# A minibinder against an ester cyclase, substitution by substitution

The target is an ester cyclase from Alphaproteobacteria, possibly a single domain of it: MSAETNRQLVETFFNVMWNSWSEEAMREILAADIDFRGSIGLHVTGHDGFRGYMQTIRDAFPDFHNRIDDIIATDDRAVARLTYSGTHQGELLGHAPTGRRIEYAGVALFTMTADRISKVWVLGDLWGLMQQISDGE

The starting binder has 76 residues: MSDRERIELIYLAIEKALEFRGEEPDEFLDYVVDDMDFTAEDLETIEEAFERKRDELPDEVVERMERLLERLRRRS

Structure prediction before any mutation:
């Protein structure tokens, strides 16, 4: 599979699936057995697990946005650097909503299998995020 | 994009991860090492990129990169 195709999968993953909350994009680009670890440190598998993770983020940050800062793609891997932003309007990891704007960084490693994303590990600046929402307690 | 440019961009992603606090960054880096099957040539390229930028990096990031590179050498 080409590096360009894999770059396009990563662009769709963030710009369409996440930024538009697209179930259709999720079903098209993710393997049925997707192994996903997200920027807030939770690990889920499969489309149902991923949908639940997306809902957790959406409940906390209805306006959550992924900005792609950089993408590096190969025949079967990609790395992306991200800036995440949103407004803290719901419970997240035991913290009540603060109403604050948040912004934190992430880096994600993607594995592609059979023209689909099969594994993602997103390392987010969770400590930095928690500092932003914990100050309001 | 050449193989060297690819590895240097991957290095920049690793460097970013090393700026994050907590134990999860170390787990992520272990996964990257295991998953990407780094070769001796890849390691050499990463070491060169690090040496070029060493003086521009925070001391904490330098220390964590040195520990990562040591672990990579032992695995190769």
């Amino acid at each position: 599979m080409s590096a360009e195709t894999n770059r396009q999968l990563v662009e769709t993953f963030f710009n369409v699936m996440w930024n538009s909350w697209s179930e259709e994009a999720m079903r098209e680009i993710l393997a049925a057995d997707i192994d996903f670890r997200g920027s807030i440190g939770l690990h889920v598998t499969g489309h149902d697990g991923f949908r639940g993770y997306m809902q957790t983020i959406r409940d906390a940050f209805p306006d959550f946005h992924n900005r792609i800062d950089d993408i590096i793609a190969t025949d079967d891997r990609a790395v992306a650097r991200l800036t995440y932003s949103g407004t803290h309007q719901g419970e997240l990891l035991g913290h009540a909503p603060t109403g604050r704007r948040i912004e934190y960084a992430g880096v994600a490693l993607f594995t592609m299998t059979a023209d689909r994303i099969s594994k993602v590990w997103v390392l987010g600046d969770l400590w930095g995020l928690m500092q932003q929402i914990s100050d309001g307690e | 994009m050449s193989d060297r440019e690819r590895i240097e961009l991957i290095y920049l992603a690793i460097e970013k991860a090393l700026e994050f606090r907590g134990e999860e960054p170390d787990e992520f880096l272990d996964y990257v090492v295991d998953d990407m099957d780094f070769t001796a040539e890849d390691l050499e390229t990463i070491e060169e990129a690090f040496e070029r930028k060493r003086d521009e990096l925070p001391d904490e990031v330098v220390e964590r990169m040195e520990r990562l590179l040591e672990r990579l050498r032992r695995r190769s």

The site is mainly a surface of β-strands. The target's Ile72, Val79, Val107, Leu109, Trp121 and Leu123 offer nonpolar side chains, with charged residues such as Arg77, Arg81 and Lys119 nearby. The binder's first helix lays Leu9, Ala13 and Lys16 against this surface, the following loop contributes Phe20 and Arg21, and the second helix adds a stretch of contacts from Glu24 to Asp35.

Every structure and binding effect described here is predicted by computation, not measured. Each variant is built on and compared with the reference, the best design up to that point.

## 1. Leu9 and Glu24

Methionine in place of Leu9, with aspartate in place of Glu24, is predicted to destabilize the complex. Leu9 rests on the target's Ile72, and the longer methionine also reaches Thr74, Arg77, Ala78 and Val79. But the shorter Asp24 loses touch with the target's Leu123, as does the binder's Pro25. The loss there may outweigh the wider reach of methionine, though the two effects cannot be separated. The starting design remains the reference.

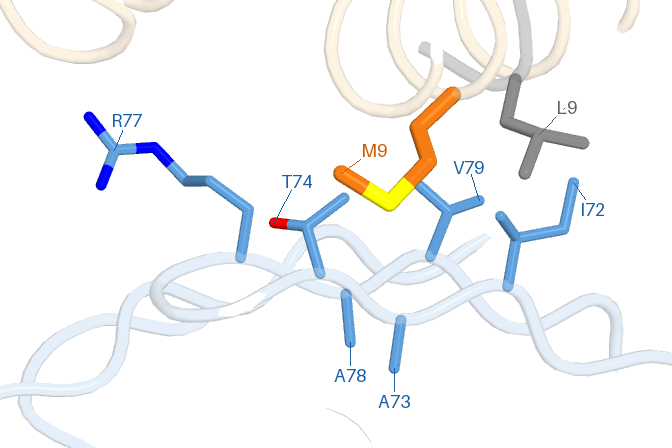
Methionine in place of Leu9 near the target's Ile72, Arg77 and Val79, with the old binder laid onto the new pose, the old side chain gray, the new one orange and target residues blue. Here and below, any dashes link polar atoms that lie close in one sampled model; the discussion ignores those that don't recur across predictions.

## 2. Arg21, Pro25 and Phe28

This variant has glutamine in place of Arg21, serine in place of Pro25 and tyrosine in place of Phe28. Together they are predicted to destabilize the complex severely, and no reliable binding arrangement emerges. In the reference, Arg21 lies against the target's Trp127, Pro25 against Leu123, and Phe28 among Val107, Leu109, Trp121 and Leu123. Adding hydroxyl groups over this nonpolar patch could be costly, but no single substitution can be blamed. None is kept.

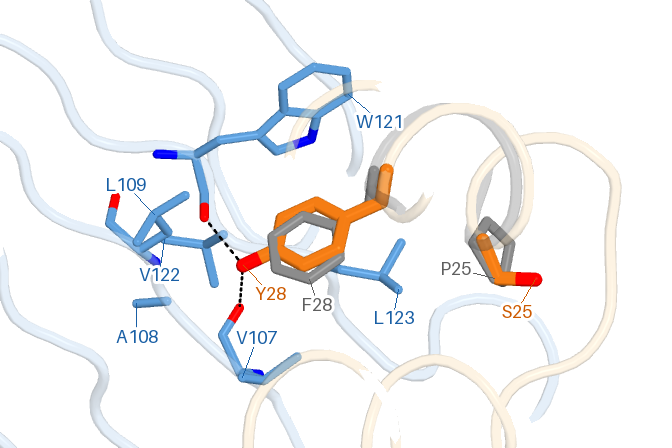
Tyrosine in place of Phe28 and serine in place of Pro25, with the target's Val107, Leu109, Trp121 and Leu123.

## 3. Lys16 and Glu23

With threonine in place of Lys16 and proline in place of Glu23, the prediction is a more stable complex. Lys16 lies against the target's Arg81, pairing two positive charges. Threonine keeps that contact without the charge and also meets Val107, while the binder's Glu24 leaves Leu123. Position 23 makes no lasting contact either way, though proline often suits the start of a helix. Either substitution could be responsible, and both enter the reference.

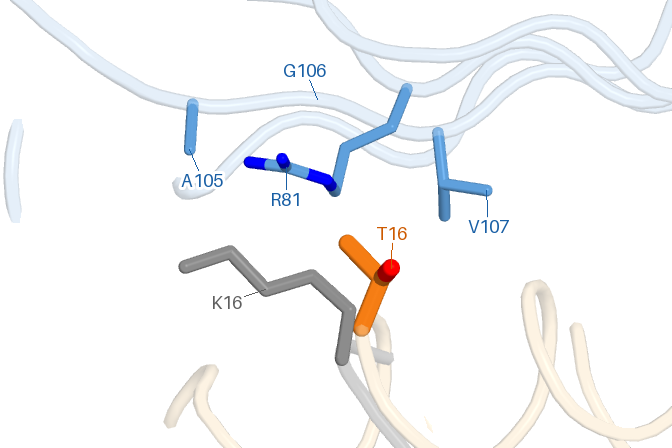
Threonine in place of Lys16, beside the target's Arg81 and Val107.

## 4. Asp35

Glutamate in place of Asp35 is predicted to stabilize the complex. Aspartate forms a salt bridge with the target's Arg77. Glutamate keeps it and adds a backbone hydrogen bond and packing with that residue, packing on Leu109, a hydrogen bond to Thr111 and a salt bridge to Lys119. The charge is unchanged, so the extra methylene probably gives the carboxylate the reach this site needs. Glu35 is carried forward.

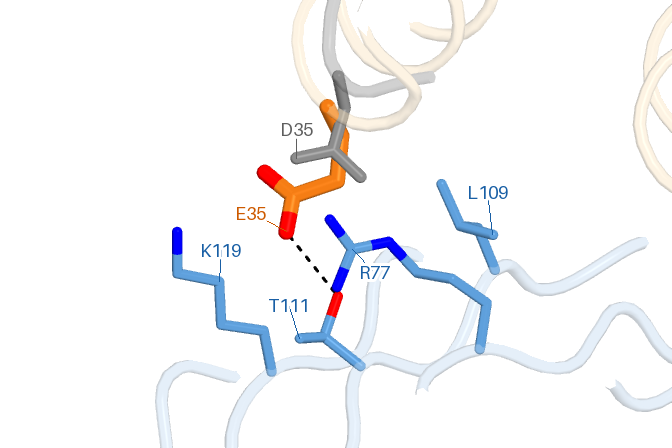
Glutamate in place of Asp35, among the target's Arg77, Leu109, Thr111 and Lys119.

## 5. Phe20 and Phe28

Valine in place of both Phe20 and Phe28 is predicted to destabilize the complex greatly, leaving its geometry uncertain. Phe20 normally covers the target's Ala105, Gly106, Leu123, Gly124 and Asp125, while Phe28 sits on Val107, Trp121 and Leu123. Glycine and alanine leave room for a broad ring to approach the backbone, and valine is probably too short to fill either space. Both phenylalanines stay.

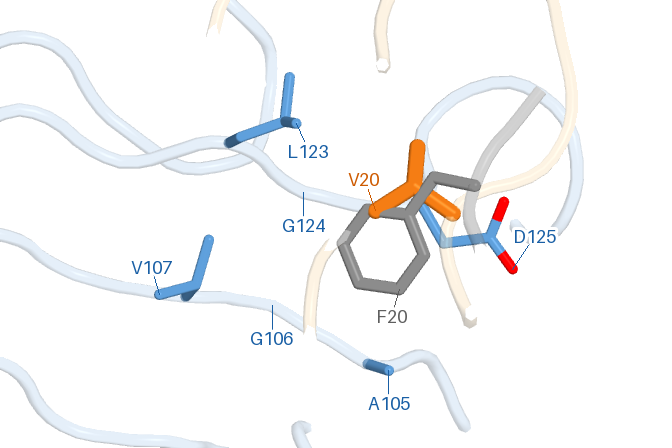
Valine in place of Phe20, with the target's Ala105, Gly106, Leu123 and Gly124.

## 6. Ala13, Phe20 and Phe28

Here we have valine in place of Ala13, tryptophan in place of Phe20 and tyrosine in place of Phe28. The predicted destabilization is large, again without a dependable pose. Ala13 fits against the target's Val79, and the two phenylalanines flank its Leu123. All three replacements are bulkier, so crowding is a plausible cause, although we cannot say where. The reference stands.

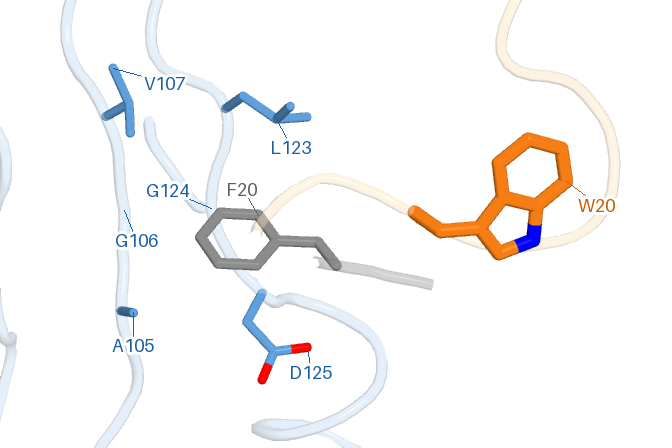
Tryptophan in place of Phe20, with the target's Ala105, Gly106, Leu123 and Asp125.

## 7. Met1, Glu8 and Leu12

Histidine in place of Met1, leucine in place of Glu8 and glutamine in place of Leu12 are together predicted to destabilize the complex strongly. Position 1 loses the target's Asp75, and position 8 its faint contact with Ile72. Leu12 covers the target's Ile72 and Val79, whereas glutamine only grazes Asp70 and Arg81. The binder's Leu9, Ala13 and Thr16 also lose contacts, suggesting that the first helix loosens without its nonpolar support. The variant is dropped.

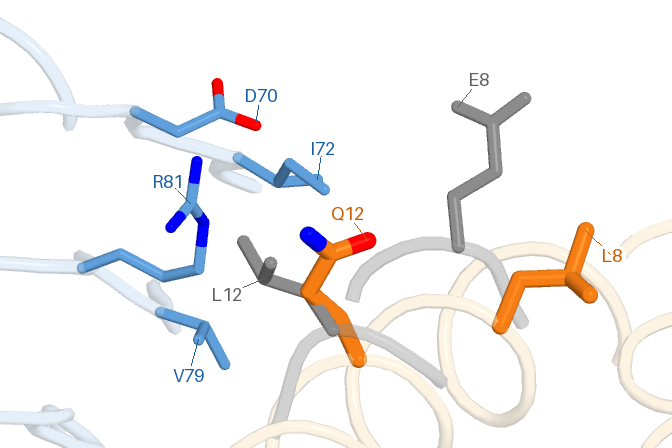
Glutamine in place of Leu12 and leucine in place of Glu8, near the target's Asp70, Ile72, Val79 and Arg81.

## 8. Leu12 and Glu27

A variant with glutamate in place of Leu12 and arginine in place of Glu27 is predicted to destabilize the complex markedly. Glu12 gives up the target's Ile72 and Val79 and merely brushes Arg81, while the binder's Leu9 loses Arg77, Ala78 and Val79. Arg27 lies more fully on the target's Trp121 but brings positive charge near its Arg37. New contacts, from binder Ala13 to target Arg81 and binder Glu24 to target Arg37, apparently cannot compensate. Neither substitution is retained.

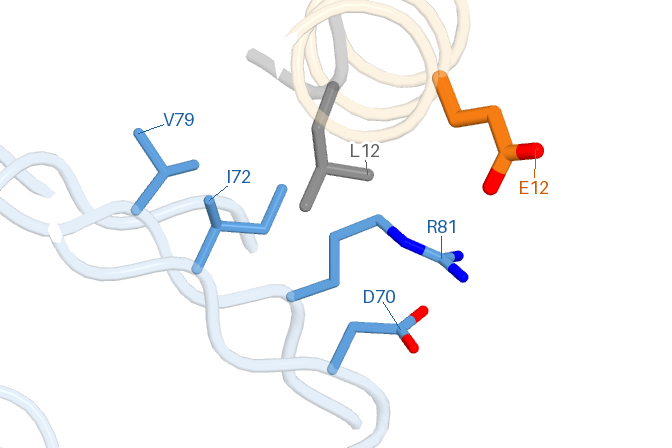
Glutamate in place of Leu12, with the target's Ile72, Val79 and Arg81.

## 9. Glu8

On its own, alanine in place of Glu8 is predicted to destabilize the complex. Glutamate only skims the target's Ile72 and alanine settles against it, so the contacts do not explain the result. Glu8 stays.

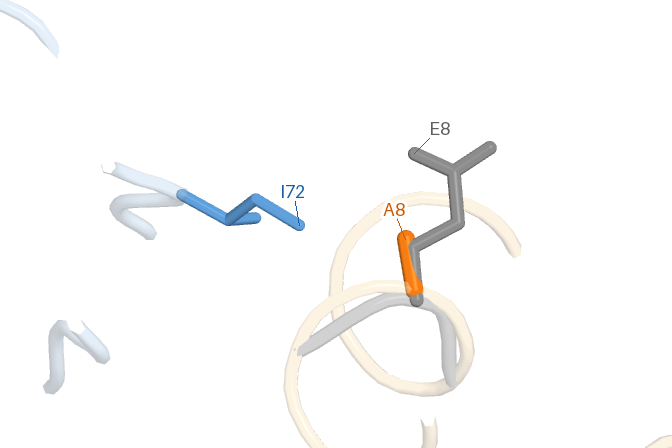
Alanine in place of Glu8, next to the target's Ile72.

## 10. Glu15, Pro25 and Ile46

Serine in place of Glu15, valine in place of Pro25 and leucine in place of Ile46 are jointly predicted to stabilize the complex. Positions 15 and 46 have no persistent target contact, and Val25 touches the target's Leu123 more lightly than proline does. The gains appear along the first helix: Leu12 reaches the target's Asp70, and its Arg81 now hydrogen-bonds to Thr16 and forms a salt bridge with Glu19. The helix may be seated better as an indirect effect. All three substitutions join the reference.

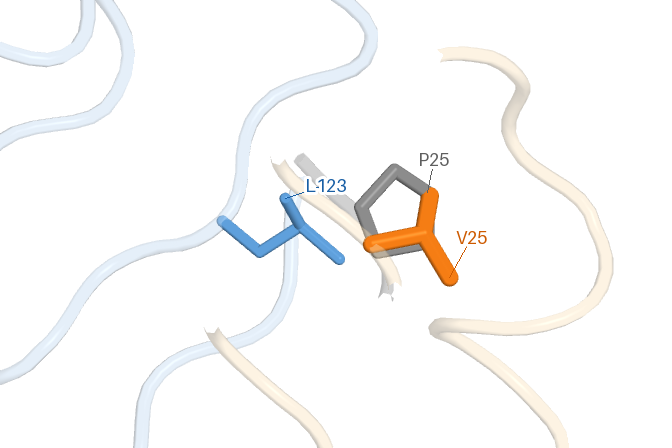
Valine in place of Pro25, beside the target's Leu123.

## 11. Phe20 and Phe28

Leucine in place of Phe20, combined with glutamate in place of Phe28, gives a large predicted destabilization. Leu20 meets the same target residues as the ring did. Glu28 forms a salt bridge with the target's Arg37 and stays on Trp121 and Leu123, but loses Val107. Despite some new contacts nearby, the binder's Tyr31 leaves Leu109, Glu35 leaves Thr111 and Met36 leaves Arg77. A carboxylate is probably a poor cover for this nonpolar patch, though leucine may share the cost. The reference is unchanged.

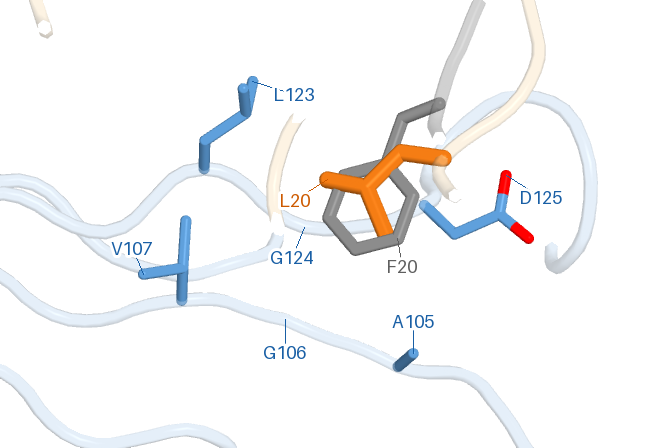
Leucine in place of Phe20, with the target's Ala105, Gly106, Leu123 and Gly124.

## 12. Arg6 and Phe28

With alanine in place of Arg6 and tyrosine in place of Phe28, the complex is predicted to lose stability. Position 6 just grazes the target's Thr74 in both forms. Tyrosine preserves the ring's packing and adds hydrogen bonds to the backbone of the target's Val107, Leu109 and Trp121. The binder's Glu27 gains contact with Trp121, but Glu35 loses its bond to Thr111. The new bonds may not repay the cost of burying a hydroxyl, or removing Arg6 may be what matters. Neither change is kept.

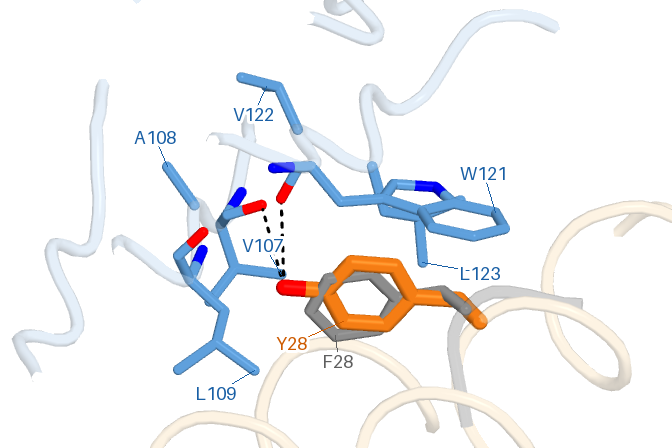
Tyrosine in place of Phe28, among the target's Val107, Leu109, Trp121 and Leu123.

## 13. Arg54

Lysine in place of Arg54 leaves predicted stability essentially unchanged. This third-helix position has no sustained target contact, and the charge is conserved. The binder's Glu35 gains packing on the target's Arg77 to no evident effect, and the reference keeps Arg54.

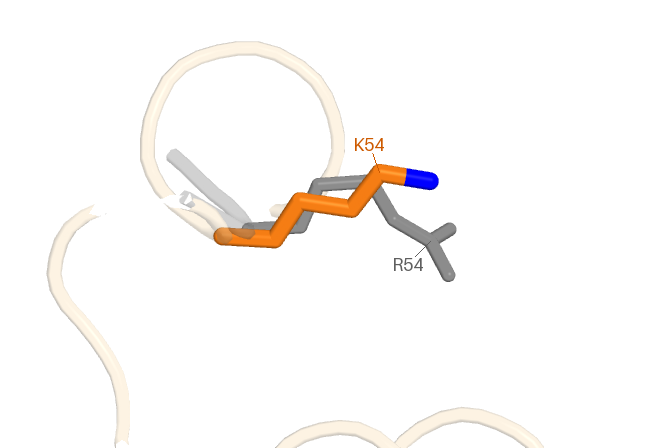
Lysine in place of Arg54, with no target residue close enough to be drawn.

## 14. Glu8, Val25 and Met36

Lysine in place of both Glu8 and Val25, with tyrosine in place of Met36, is predicted to destabilize the complex. Each keeps its target partner: Lys8 lies more fully on Ile72, Lys25 brushes Leu123 and Tyr36 rests on Arg77. The binder's Glu27 and Phe28 gain Trp121 and Leu109 respectively, but Glu35 loses Leu109, Thr111 and Lys119. That loss may account for the result, and the variant is set aside.

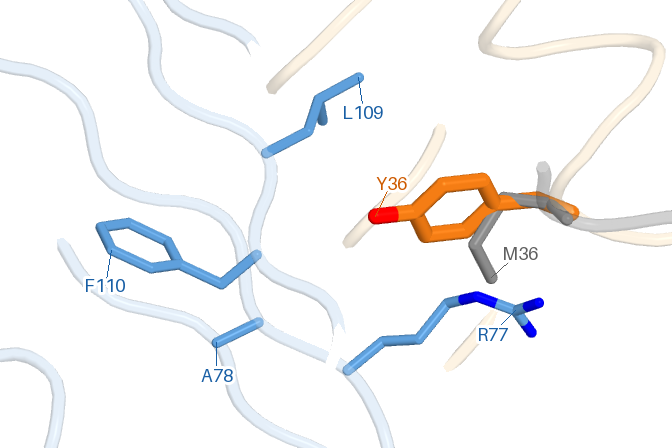
Tyrosine in place of Met36, near the target's Arg77 and Leu109.

## 15. Arg6

Glutamine in place of Arg6 is predicted to destabilize the complex. Both side chains make only a glancing contact with the target's Thr74. Yet the binder's Glu27 and Phe28 gain, and Glu35 loses, the same contacts as in the previous variant. Arg6 may help position the helices indirectly, which would also fit the result with alanine. It stays.

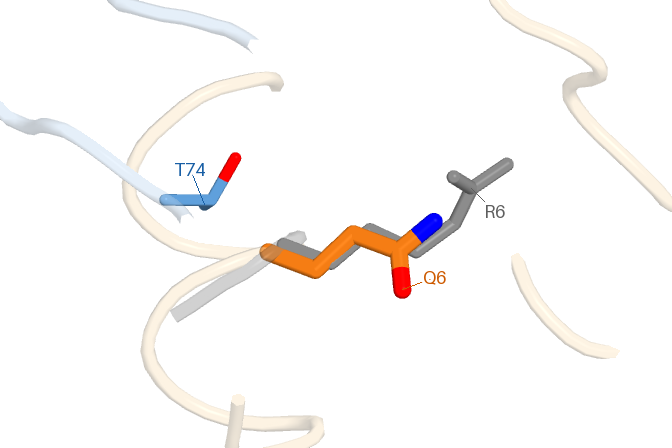
Glutamine in place of Arg6, near the target's Thr74.

## 16. Thr45 and Met65

Glycine in place of Thr45 and phenylalanine in place of Met65 are together predicted to stabilize the complex. These positions, in the third and fourth helices, make no regular target contact before or after. The interface offers no explanation, although packing within the binder might change. Both are carried forward.

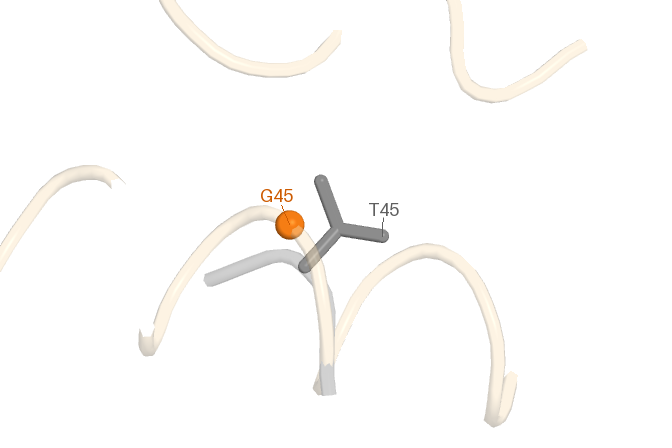
Glycine in place of Thr45, with no target residue near enough to appear.

## 17. Tyr11, Pro58 and Asp59

Phenylalanine in place of Tyr11, alanine in place of Pro58 and proline in place of Asp59 have no appreciable predicted effect on the stability of the complex. None of these positions holds onto the target in either form, which fits a neutral result. The reference is retained.

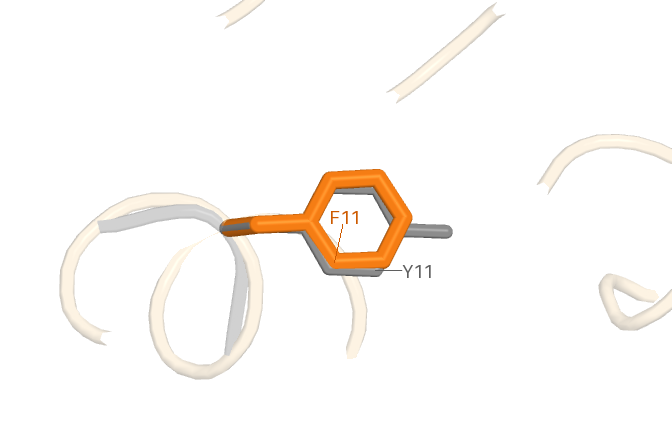
Phenylalanine in place of Tyr11, with no target residue within drawing range.

## The final design

The best design is variant 16: MSDRERIELIYLAISTALEFRGPEVDEFLDYVVDEMDFTAEDLEGLEEAFERKRDELPDEVVERFERLLERLRRRS

It differs from the start by Ser15, Thr16, Pro23, Val25, Glu35, Gly45, Leu46 and Phe65. Its complex is predicted to be far more stable, and the interface is modelled with confidence.

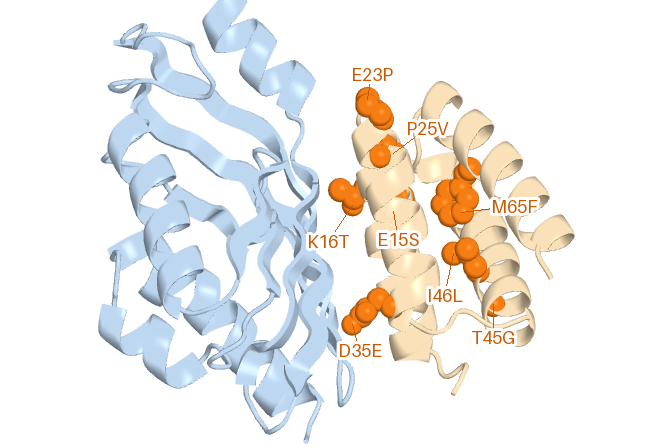
The whole final complex, with the target pale blue, the binder pale orange and the side chains that differ from the start as orange spheres.

## What this target wants

The predictions favor nonpolar cover for the target's strands. On the first helix, Leu9, Leu12 and the small Ala13 cover the target's Ile72 and Val79 region. Phe20 lies over the target's Ala105, Gly106 and Leu123 to Asp125. Phe28 occupies the patch formed by Val107, Leu109, Trp121 and Leu123, helped by the binder's Tyr31 and Val32. Every variant that replaces Leu12 or either phenylalanine is predicted to be less stable, although each carries other substitutions too.

Around this core, the predictions favor acidic or neutral partners for the target's basic residues. The binder's Thr16 and Glu19 engage Arg81, and Met36 rests on Arg77. The clearest single gain is Glu35, long enough to reach the target's Thr111 and Lys119 while still contacting Arg77.

They argue against polar residues at binder position 12, smaller or bulkier substitutes at 20 and 28, a charge at 28, and probably positive charge facing the target's Arg37 or Arg81. They also favor keeping the binder's Arg6 and Glu8, which hardly touch the target, yet lower predicted stability when replaced singly by glutamine and alanine respectively.